The target is a RadC-like JAB domain-containing protein from Actinomycetota, possibly just one domain of it: MAPTNTTVGPRPEEIIDSLTTLVSKAEGELVLVTCVDQEGYVGDTEAYASTDQPKSSLPLELLFSLPQSQEIDAVMVTSRAASPLEGIADSDIVFTKALIDAARARGIEVLDHVLVLDGEYKRLRAVTELWN

The starting design is a 67-residue minibinder: QDEFRRVSFSKDLLKFLNDSDDEDKEELLELILELIRAMANGSDEEEIEEAKEKLEAAFEEFKERRR

Modelled complex:
């Protein structure tokens, strides 16, 4: 019997499996920006999709239009890994650093960047120093 | 199609996915993926609207069953 987490709405970590499924099964590039409110609960998510453009080509200022419009100051980002999850591709490191910097310039914290490949995921905040 | 397309999903849909049994969740996820695919492929407005309507209809039906 485990009563924890049954009395609150979804937190970002509780929806990662659903977001992983979306990104894994998408036929092209898919970047998900999930808003997280001040109490740590999931808000709206905006999906950015392309069949032929890499996520590195996204204008980063557009990724935060949803949280800015809702006056939300935290997001979780989910995207497809550029390489197998045993490591971290240089392009994902560059993208994540730029993402964190662009969000901070707008008063938004990127709580985590979840990299997804083949139904599995890696939470970058847990395994990098990119937030420091 | 040389740019990113975008669509929003409400927190109500996301909460419903988190609370749903596996069968309802799988159907909704497939409909979300169908919409994302139509958006990403640059499908015409009618195909995109059809995918949106399917998702909205399924979501409303599932909410009615849950009441």
């Amino acid at each position: 019997m485990a009563p924890t987490n049954t009395t609150v709405g979804p937190r970002p970590e509780e929806i990662i499996d659903s977001l992983t499924t979306l990104v894994s099964k998408a036929e092209g590039e898919l970047v998900l920006v999930t808003c997280v409110d001040q109490e740590g609960y999931v808000g709206d998510t905006e999906a950015y999709a392309s069949t032929d453009q890499p996520k590195s080509s996204l204008p980063l200022e557009l990724l935060f239009s949803l949280p800015q419009s809702q006056e939300i100051d935290a997001v979780m980002v989910t995207s497809r890994a550029a390489s197998p999850l045993e490591g971290i591709a240089d392009s994902d490191i560059v993208f994540t650093k730029a993402l964190i910097d662009a969000a901070r310039a707008r008063g938004i914290e990127v709580l985590d960047h979840v990299l997804v490949l083949d139904g599995e995921y890696k939470r970058l905040r847990a395994v990098t120093e990119l937030w420091n | 199609q040389d740019e990113f397309r975008r669509v929003s999903f409400s927190k109500d849909l996301l909460k419903f996915l988190n609370d749903s049994d596996d069968e309802d969740k799988e159907e909704l996820l497939e409909l979300i993926l169908e919409l994302i695919r139509a958006m990403a492929n640059g499908s015409d407005e009618e195909e995109i609207e059809e995918a949106k309507e399917k998702l909205e209809a399924a979501f409303e039906e599932f909410k009615e069953r849950r009441r």

The binder lays a short strand alongside the target's strand from Thr45 to Ala49, pairing backbone to backbone. Just ahead of it, the binder's Phe4 sits among target residues including Tyr48, Pro54 and Leu58. The binder's first helix lies near target Pro10 and Val42, and its second covers target Leu22, Lys25 and Leu30. All structures and outcomes here are computed, and none has been tested at the bench.

Edits always refer to the binder, and each design is compared with the incumbent, the best so far.

With Phe4 to Ala, Ser10 to Ala, Lys11 to Arg and Asn18 to Phe, predicted affinity slips. Ala4 keeps none of the ring's contacts with target Tyr48, Pro54, Leu58 and their neighbours. Phe18 trades target Pro10 for Glu14, while the other two edits change little. The missing ring is the likeliest cause, though it is not tested alone.

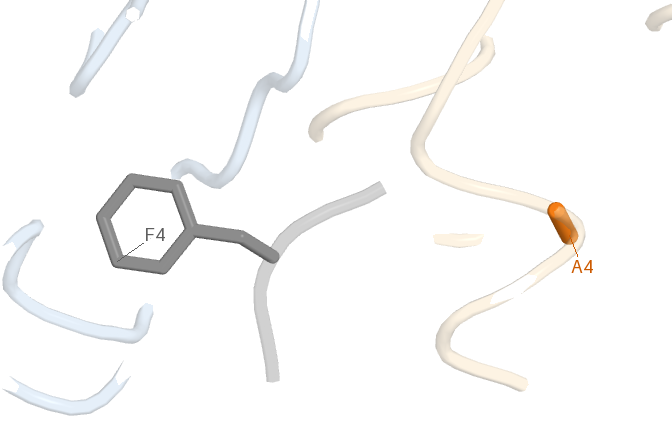
Phe4 to Ala, with the old binder laid onto the new pose; close-ups show old side chains in gray, new ones in orange and target residues in blue, though none is near enough to draw here. Only one of the repeated predictions is pictured each time, with dashes for its possible hydrogen bonds; only those that persist from model to model count as bonds in the text.

For Phe4 to Trp and Val7 to Ile, the prediction is a gain in affinity. Trp4 keeps the old ring's contacts and adds a hydrogen bond to target Ser57, something its indole NH allows and Phe cannot offer. Ile7 pairs with target Ala47 just as Val did. The contacts point to Trp4, but both edits carry forward in the new incumbent.

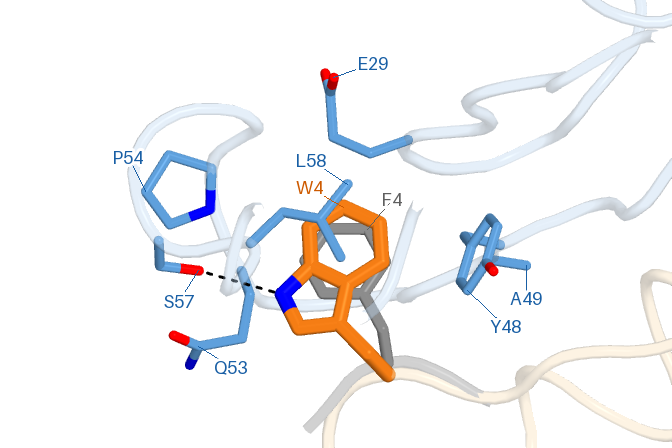
Phe4 to Trp, with target Tyr48, Pro54, Ser57 and Leu58.

What Arg6 to Met, Ile7 to Asn, Lys15 to Tyr and Arg37 to Tyr do together is sharply reduce predicted binding. Met6 loses the hydrogen bond to target Ser65, while Tyr15 gains one to the backbone of target Val42, and Tyr37 still leans on target Glu27. Asn7 keeps its backbone pairing but suits a strand less well than Ile, which may matter. The contacts alone do not explain so large a drop.

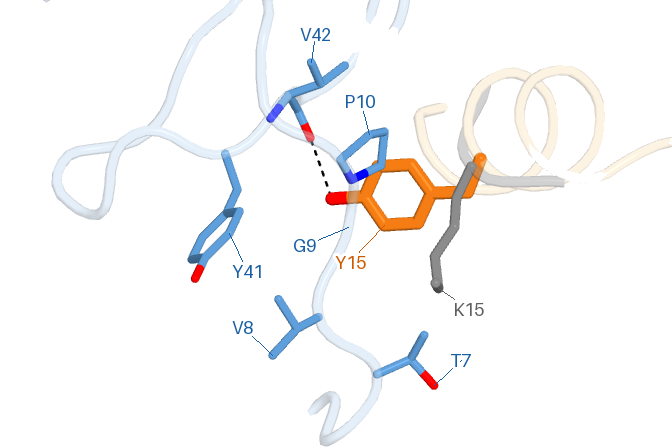
Lys15 to Tyr, with target Gly9, Pro10 and Val42.

Lys25 to Ser with Asn41 to Trp is likely detrimental to binding, by the prediction. On the second helix, Ser25 gives up a faint touch on target Ser18, and Trp41 settles against target Glu27 and Thr51. Elsewhere, the binder's Leu14 loses target Val42. The added bulk brings new contact, but no clear cause of the loss emerges.

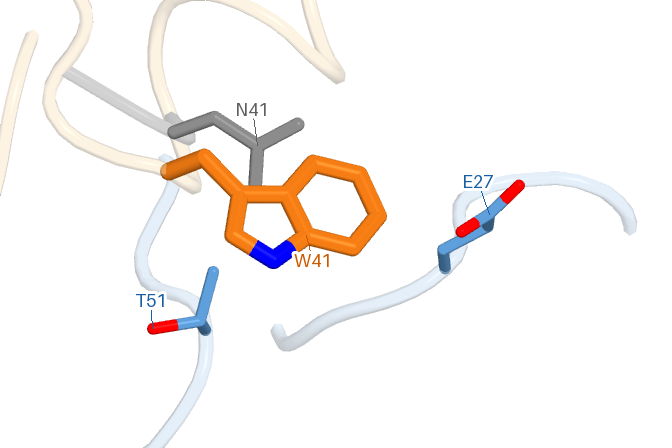
Asn41 to Trp, with target Glu27 and Thr51.

Where Gln1 to Ser and Lys11 to Arg are made, predicted affinity is preserved. Gln1 only grazes target Gln53, so Ser has little to lose. Arg11 rests on target Gly43 and bonds to target Asp44 through its backbone, exactly as Lys does. The incumbent stays.

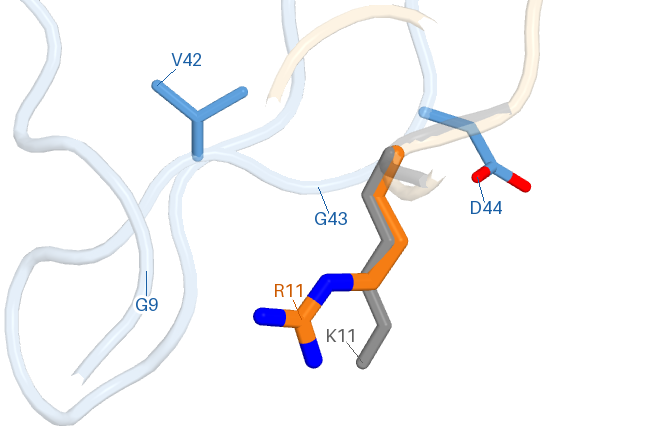
Lys11 to Arg, with target Gly43 and Asp44.

For Glu3 to Lys, Lys25 to Gln, Leu33 to Asp and Ala40 to Gly, the computed outcome is a loss of affinity. Lys3, Gln25 and Gly40 gain hydrogen bonds to target Ser50, Ser18 and Thr51, respectively. But Asp33 loses Leu's contact with target Leu22, and Gly40 leaves target Ala49. Putting a charge beside a hydrophobic patch, and a flexible glycine in a helix, plausibly costs more than the new bonds repay.

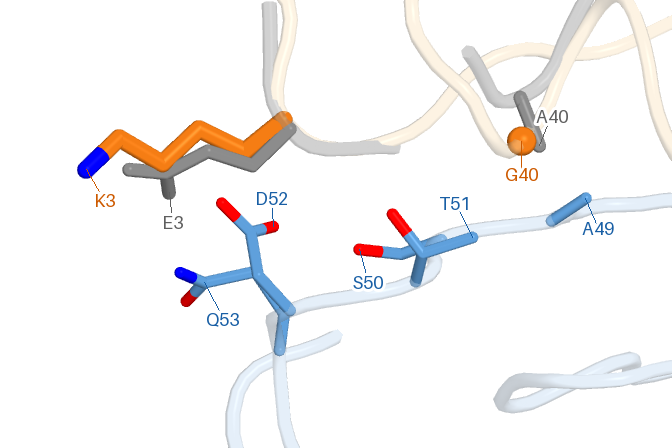
Glu3 to Lys and Ala40 to Gly, with target Ala49 through Gln53.

Making Ile36 to Asn and Ala40 to Phe cuts predicted binding steeply. Asn36 abandons target Leu30 for a hydrogen bond to the backbone of target Glu27. Phe40 spreads over target Glu27, Gly28, Ser50 and Thr51, and the salt bridge from the binder's Glu30 to target Lys25 disappears. Lost hydrophobic contact and a helix nudged by the ring could both contribute.

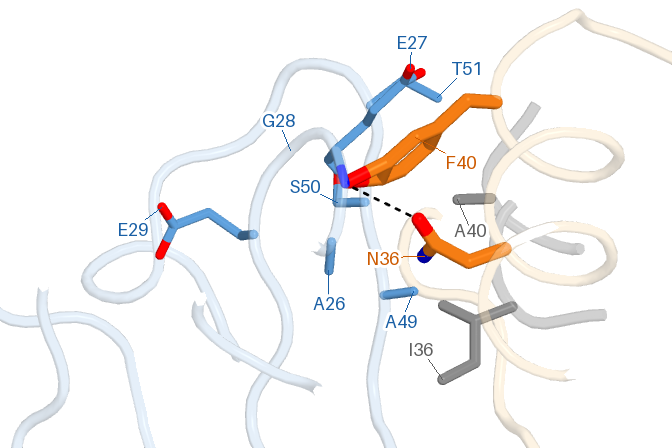
Ile36 to Asn and Ala40 to Phe, with target Glu27, Gly28, Ser50 and Thr51.

Lys11 to Arg with Ile36 to Tyr is predicted to be strongly detrimental. Arg11 again mimics Lys and was tolerated earlier, so suspicion falls on Tyr36. It keeps target Leu30, reaches Ala26 and Ala49, and bonds to the backbone of Gly28. Yet the binder's Glu30 and Arg37 lose their hold on target Lys25 and Glu27, suggesting that the ring is too large for the helix to sit as before.

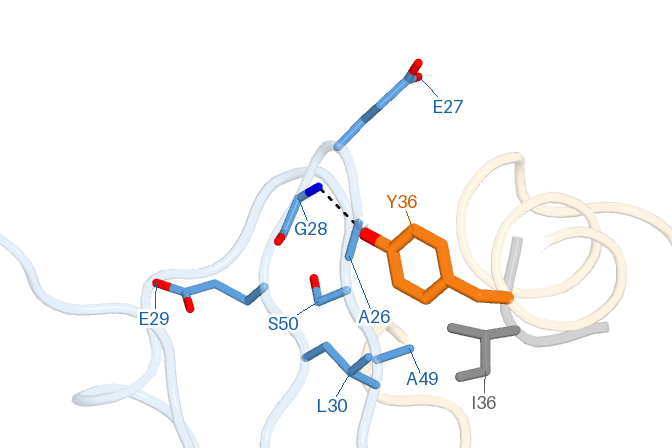
Ile36 to Tyr, with target Ala26, Gly28, Leu30 and Ala49.

With Gln1 to Trp, Arg5 to Ile, Lys15 to Tyr and Asn18 to Tyr, modelled affinity falls. Trp1 finds no lasting partner, and Ile5 keeps the backbone pairing with target Ala49. Tyr15 again exchanges target Val8 for Val42, and Tyr18 adds target Glu14. The binder's Ala40 comes off target Ala49, but nothing singles out one edit.

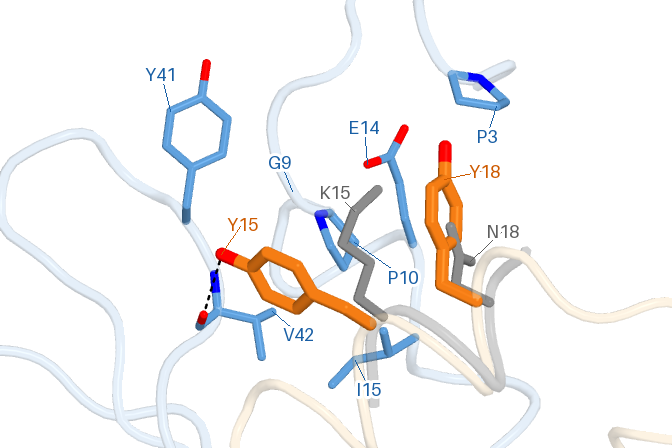
Lys15 to Tyr and Asn18 to Tyr, with target Pro10, Glu14 and Val42.

For Phe9 to Tyr, Leu17 to Met, Asn18 to Asp and Leu29 to Ile, the prediction is a large loss of affinity. Tyr9 and Met17 reproduce the old contacts. Asp18, however, brings a negative charge close to target Glu14, and Ile29 no longer reaches target Leu22. Repulsion at one helix and poorer packing at the other are both reasonable suspects.

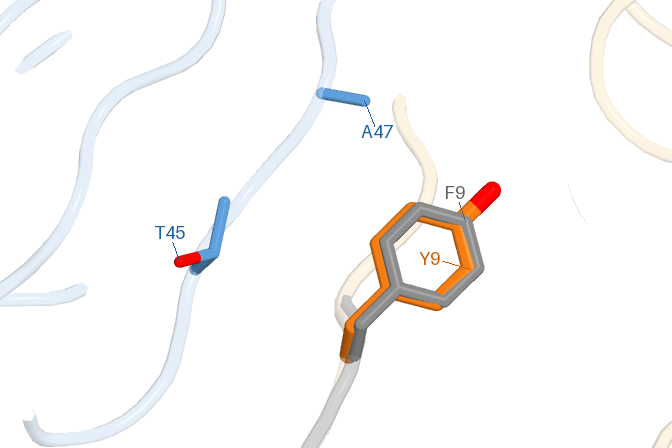
Phe9 to Tyr, with target Thr45 and Ala47.

What Glu3 to Asn, Trp4 to Val, Lys15 to Thr and Asn41 to Thr do is weaken predicted binding. Val4 holds on to only target Tyr48 and Leu58, and the Ser57 hydrogen bond goes. Asn3 loses target Gln53, Thr15 keeps just target Pro10, and Thr41 remains peripheral. As with Ala4, a small side chain seems to leave the pocket underfilled.

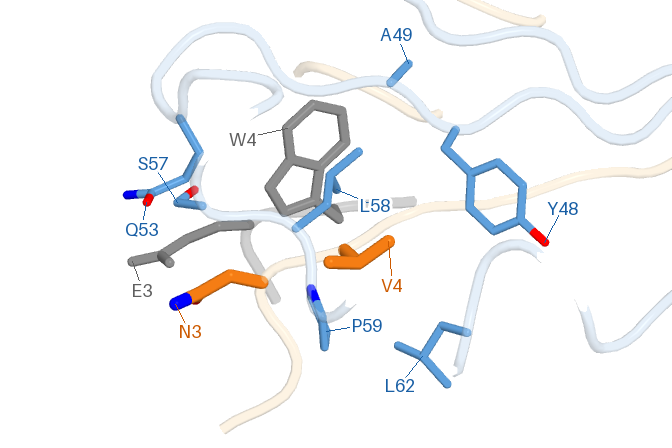
Trp4 to Val and Glu3 to Asn, with target Tyr48, Gln53, Ser57 and Leu58.

Arg5 to Lys with Leu14 to Gln is expected to be neutral for binding. Lys5 retains the backbone bond to target Ala49. Gln14 swaps hydrophobic contact with target Val42 for hydrogen bonds to target Thr45 and the Gly43 backbone, apparently an even trade. Neither edit is kept.

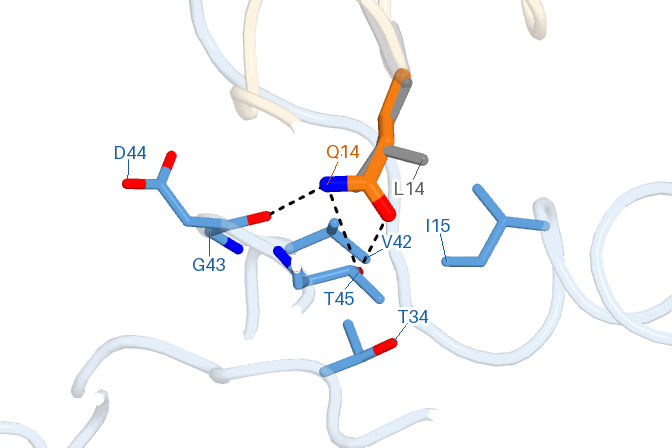
Leu14 to Gln, with target Val42, Gly43 and Thr45.

Where Gln1 to Ser, Arg6 to Ser, Phe9 to Leu and Leu14 to Gln are made, predicted affinity climbs. Ser1 sits free, and Gln14 repeats its hydrogen bonds. Ser6 bonds to target Glu46 in place of Ser65. Leu9 keeps the pairing with target Thr45 while letting go of Ala47, and the binder's Trp4 now also reaches target Val31. Since Ser1 and Gln14 each appeared in neutral designs, the smaller strand residues may be what helps, perhaps by letting the strand settle. This becomes the incumbent, with all four edits.

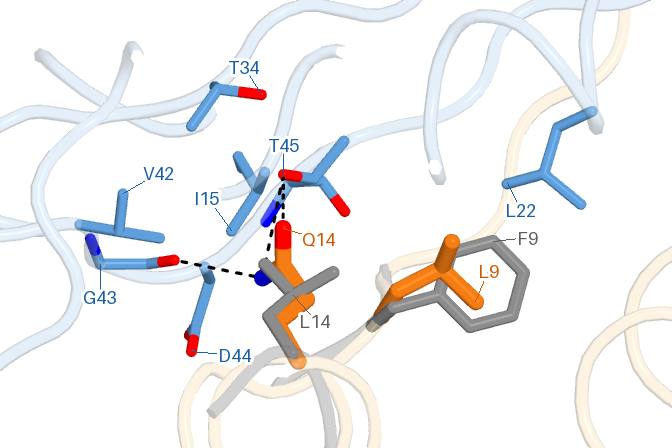
Leu14 to Gln and Phe9 to Leu, with target Leu22, Val42, Gly43 and Thr45.

For Ile7 to His and Leu33 to Tyr, the computed result is lower affinity. His7 still pairs with target Ala47, and Tyr33 still meets target Leu22 and Lys25. But the binder's Leu29 comes away from target Thr21 and Leu22, and its Glu30 salt bridge breaks. Despite new contacts elsewhere, the ring may be crowding out its neighbours.

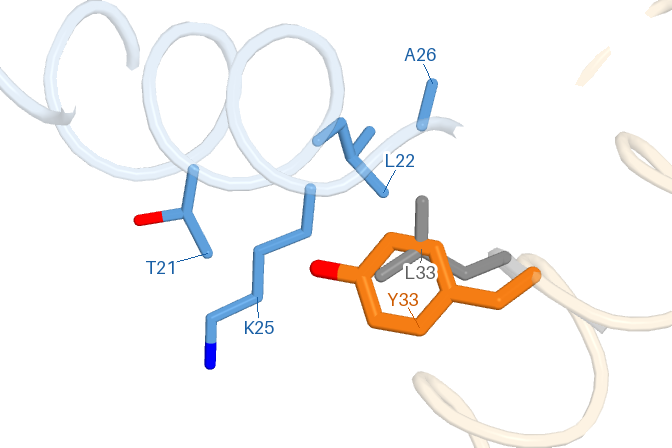
Leu33 to Tyr, with target Thr21, Leu22 and Lys25.

Together, Asn18 to Ile, Leu29 to Tyr, Glu30 to Asp and Leu33 to Phe reduce predicted binding. Ile18 adds target Ile15, and both rings keep the leucines' partners. The shorter Asp30 fails to bridge to target Lys25, while the binder's Ile32 loses target Leu22 and its Arg37 stops packing against target Glu27. The second helix again seems to fit less well with aromatics.

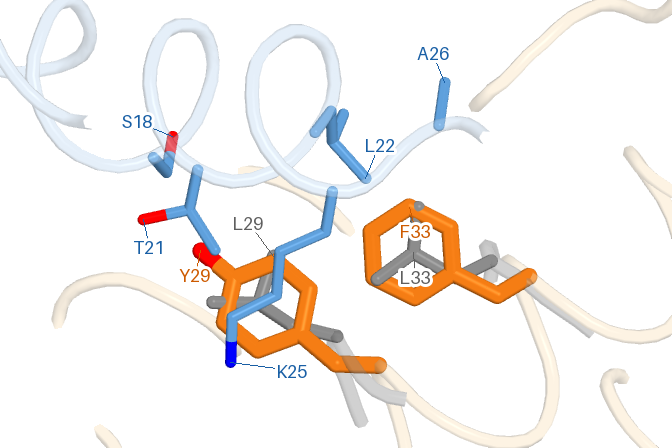
Leu29 to Tyr and Leu33 to Phe, with target Thr21, Leu22 and Lys25.

Asn18 to Tyr with Arg37 to Lys is likely neutral for binding, as modelled. Tyr18 keeps target Pro10 and adds Glu14, with no evident benefit. Lys37 preserves the salt bridge to target Glu27, so either positive side chain appears to serve. The incumbent is unchanged.

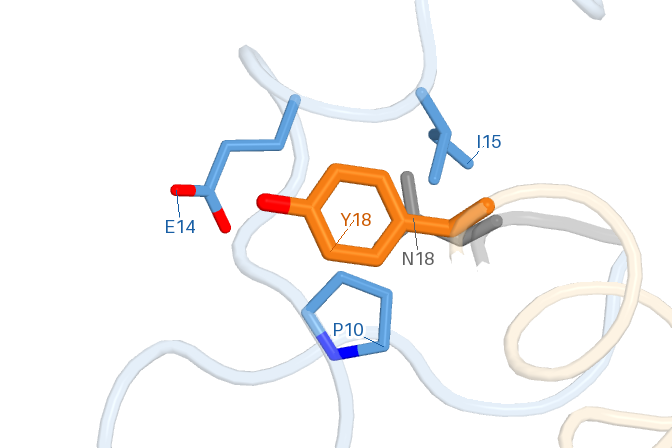
Asn18 to Tyr, with target Pro10, Glu14 and Ile15.

With Leu9 to Met and Leu33 to Trp, predicted affinity drops sharply. Met9 reaches target Leu22 and Trp33 extends to target Thr21, the very residues that the binder's Leu29 now loses. The binder's Asn18 also leaves target Pro10. This echoes the crowding suspected with Tyr33, although Met9 may share the blame.

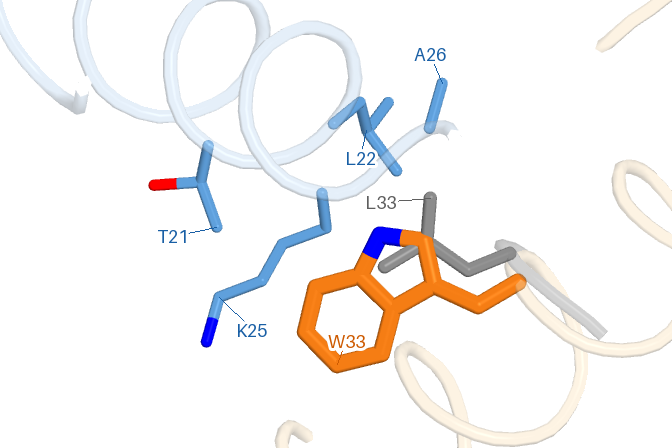
Leu33 to Trp, with target Thr21, Leu22 and Lys25.

The best design overall carries Gln1 to Ser, Phe4 to Trp, Arg6 to Ser, Val7 to Ile, Phe9 to Leu and Leu14 to Gln. It is predicted to bind better than the start, with a confidently modelled interface.

Its sequence is: SDEWRSISLSKDLQKFLNDSDDEDKEELLELILELIRAMANGSDEEEIEEAKEKLEAAFEEFKERRR

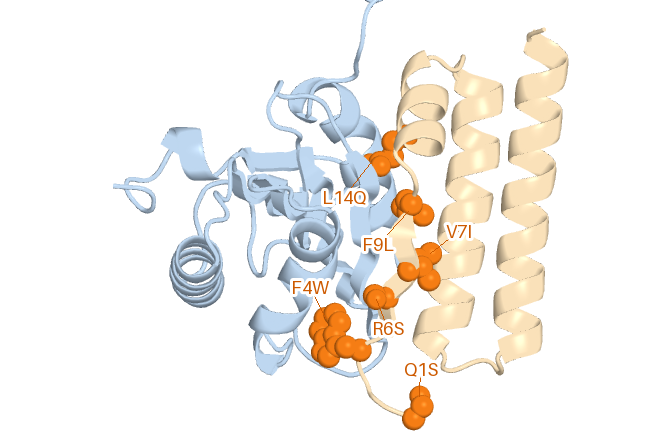
The final complex, with the target in pale blue, the binder in pale orange and the changed side chains as orange spheres.

Against this target, the predictions favor a large aromatic at binder position 4, ideally Trp, filling the pocket by target Tyr48 and Leu58 and bonding to Ser57. They favor a strand paired through positions 5, 7 and 9, with Ile at 7, and Ser6 and Leu9 in combination. Position 14 accepts Leu or a hydrogen-bonding Gln.

On the second helix, they favor aliphatic side chains: Leu29, Ile32 and Leu33 over target Leu22, Ile36 on target Leu30, and a small Ala40. Flanking these, Glu30 pairs with target Lys25, and Arg or Lys at 37 with target Glu27.

Mostly on the evidence of combined edits, the things to avoid are a small residue at 4, an acid at 18 near target Glu14, and either polar or aromatic replacements at 33 and 36, where a new contact tends to come at the cost of an existing one.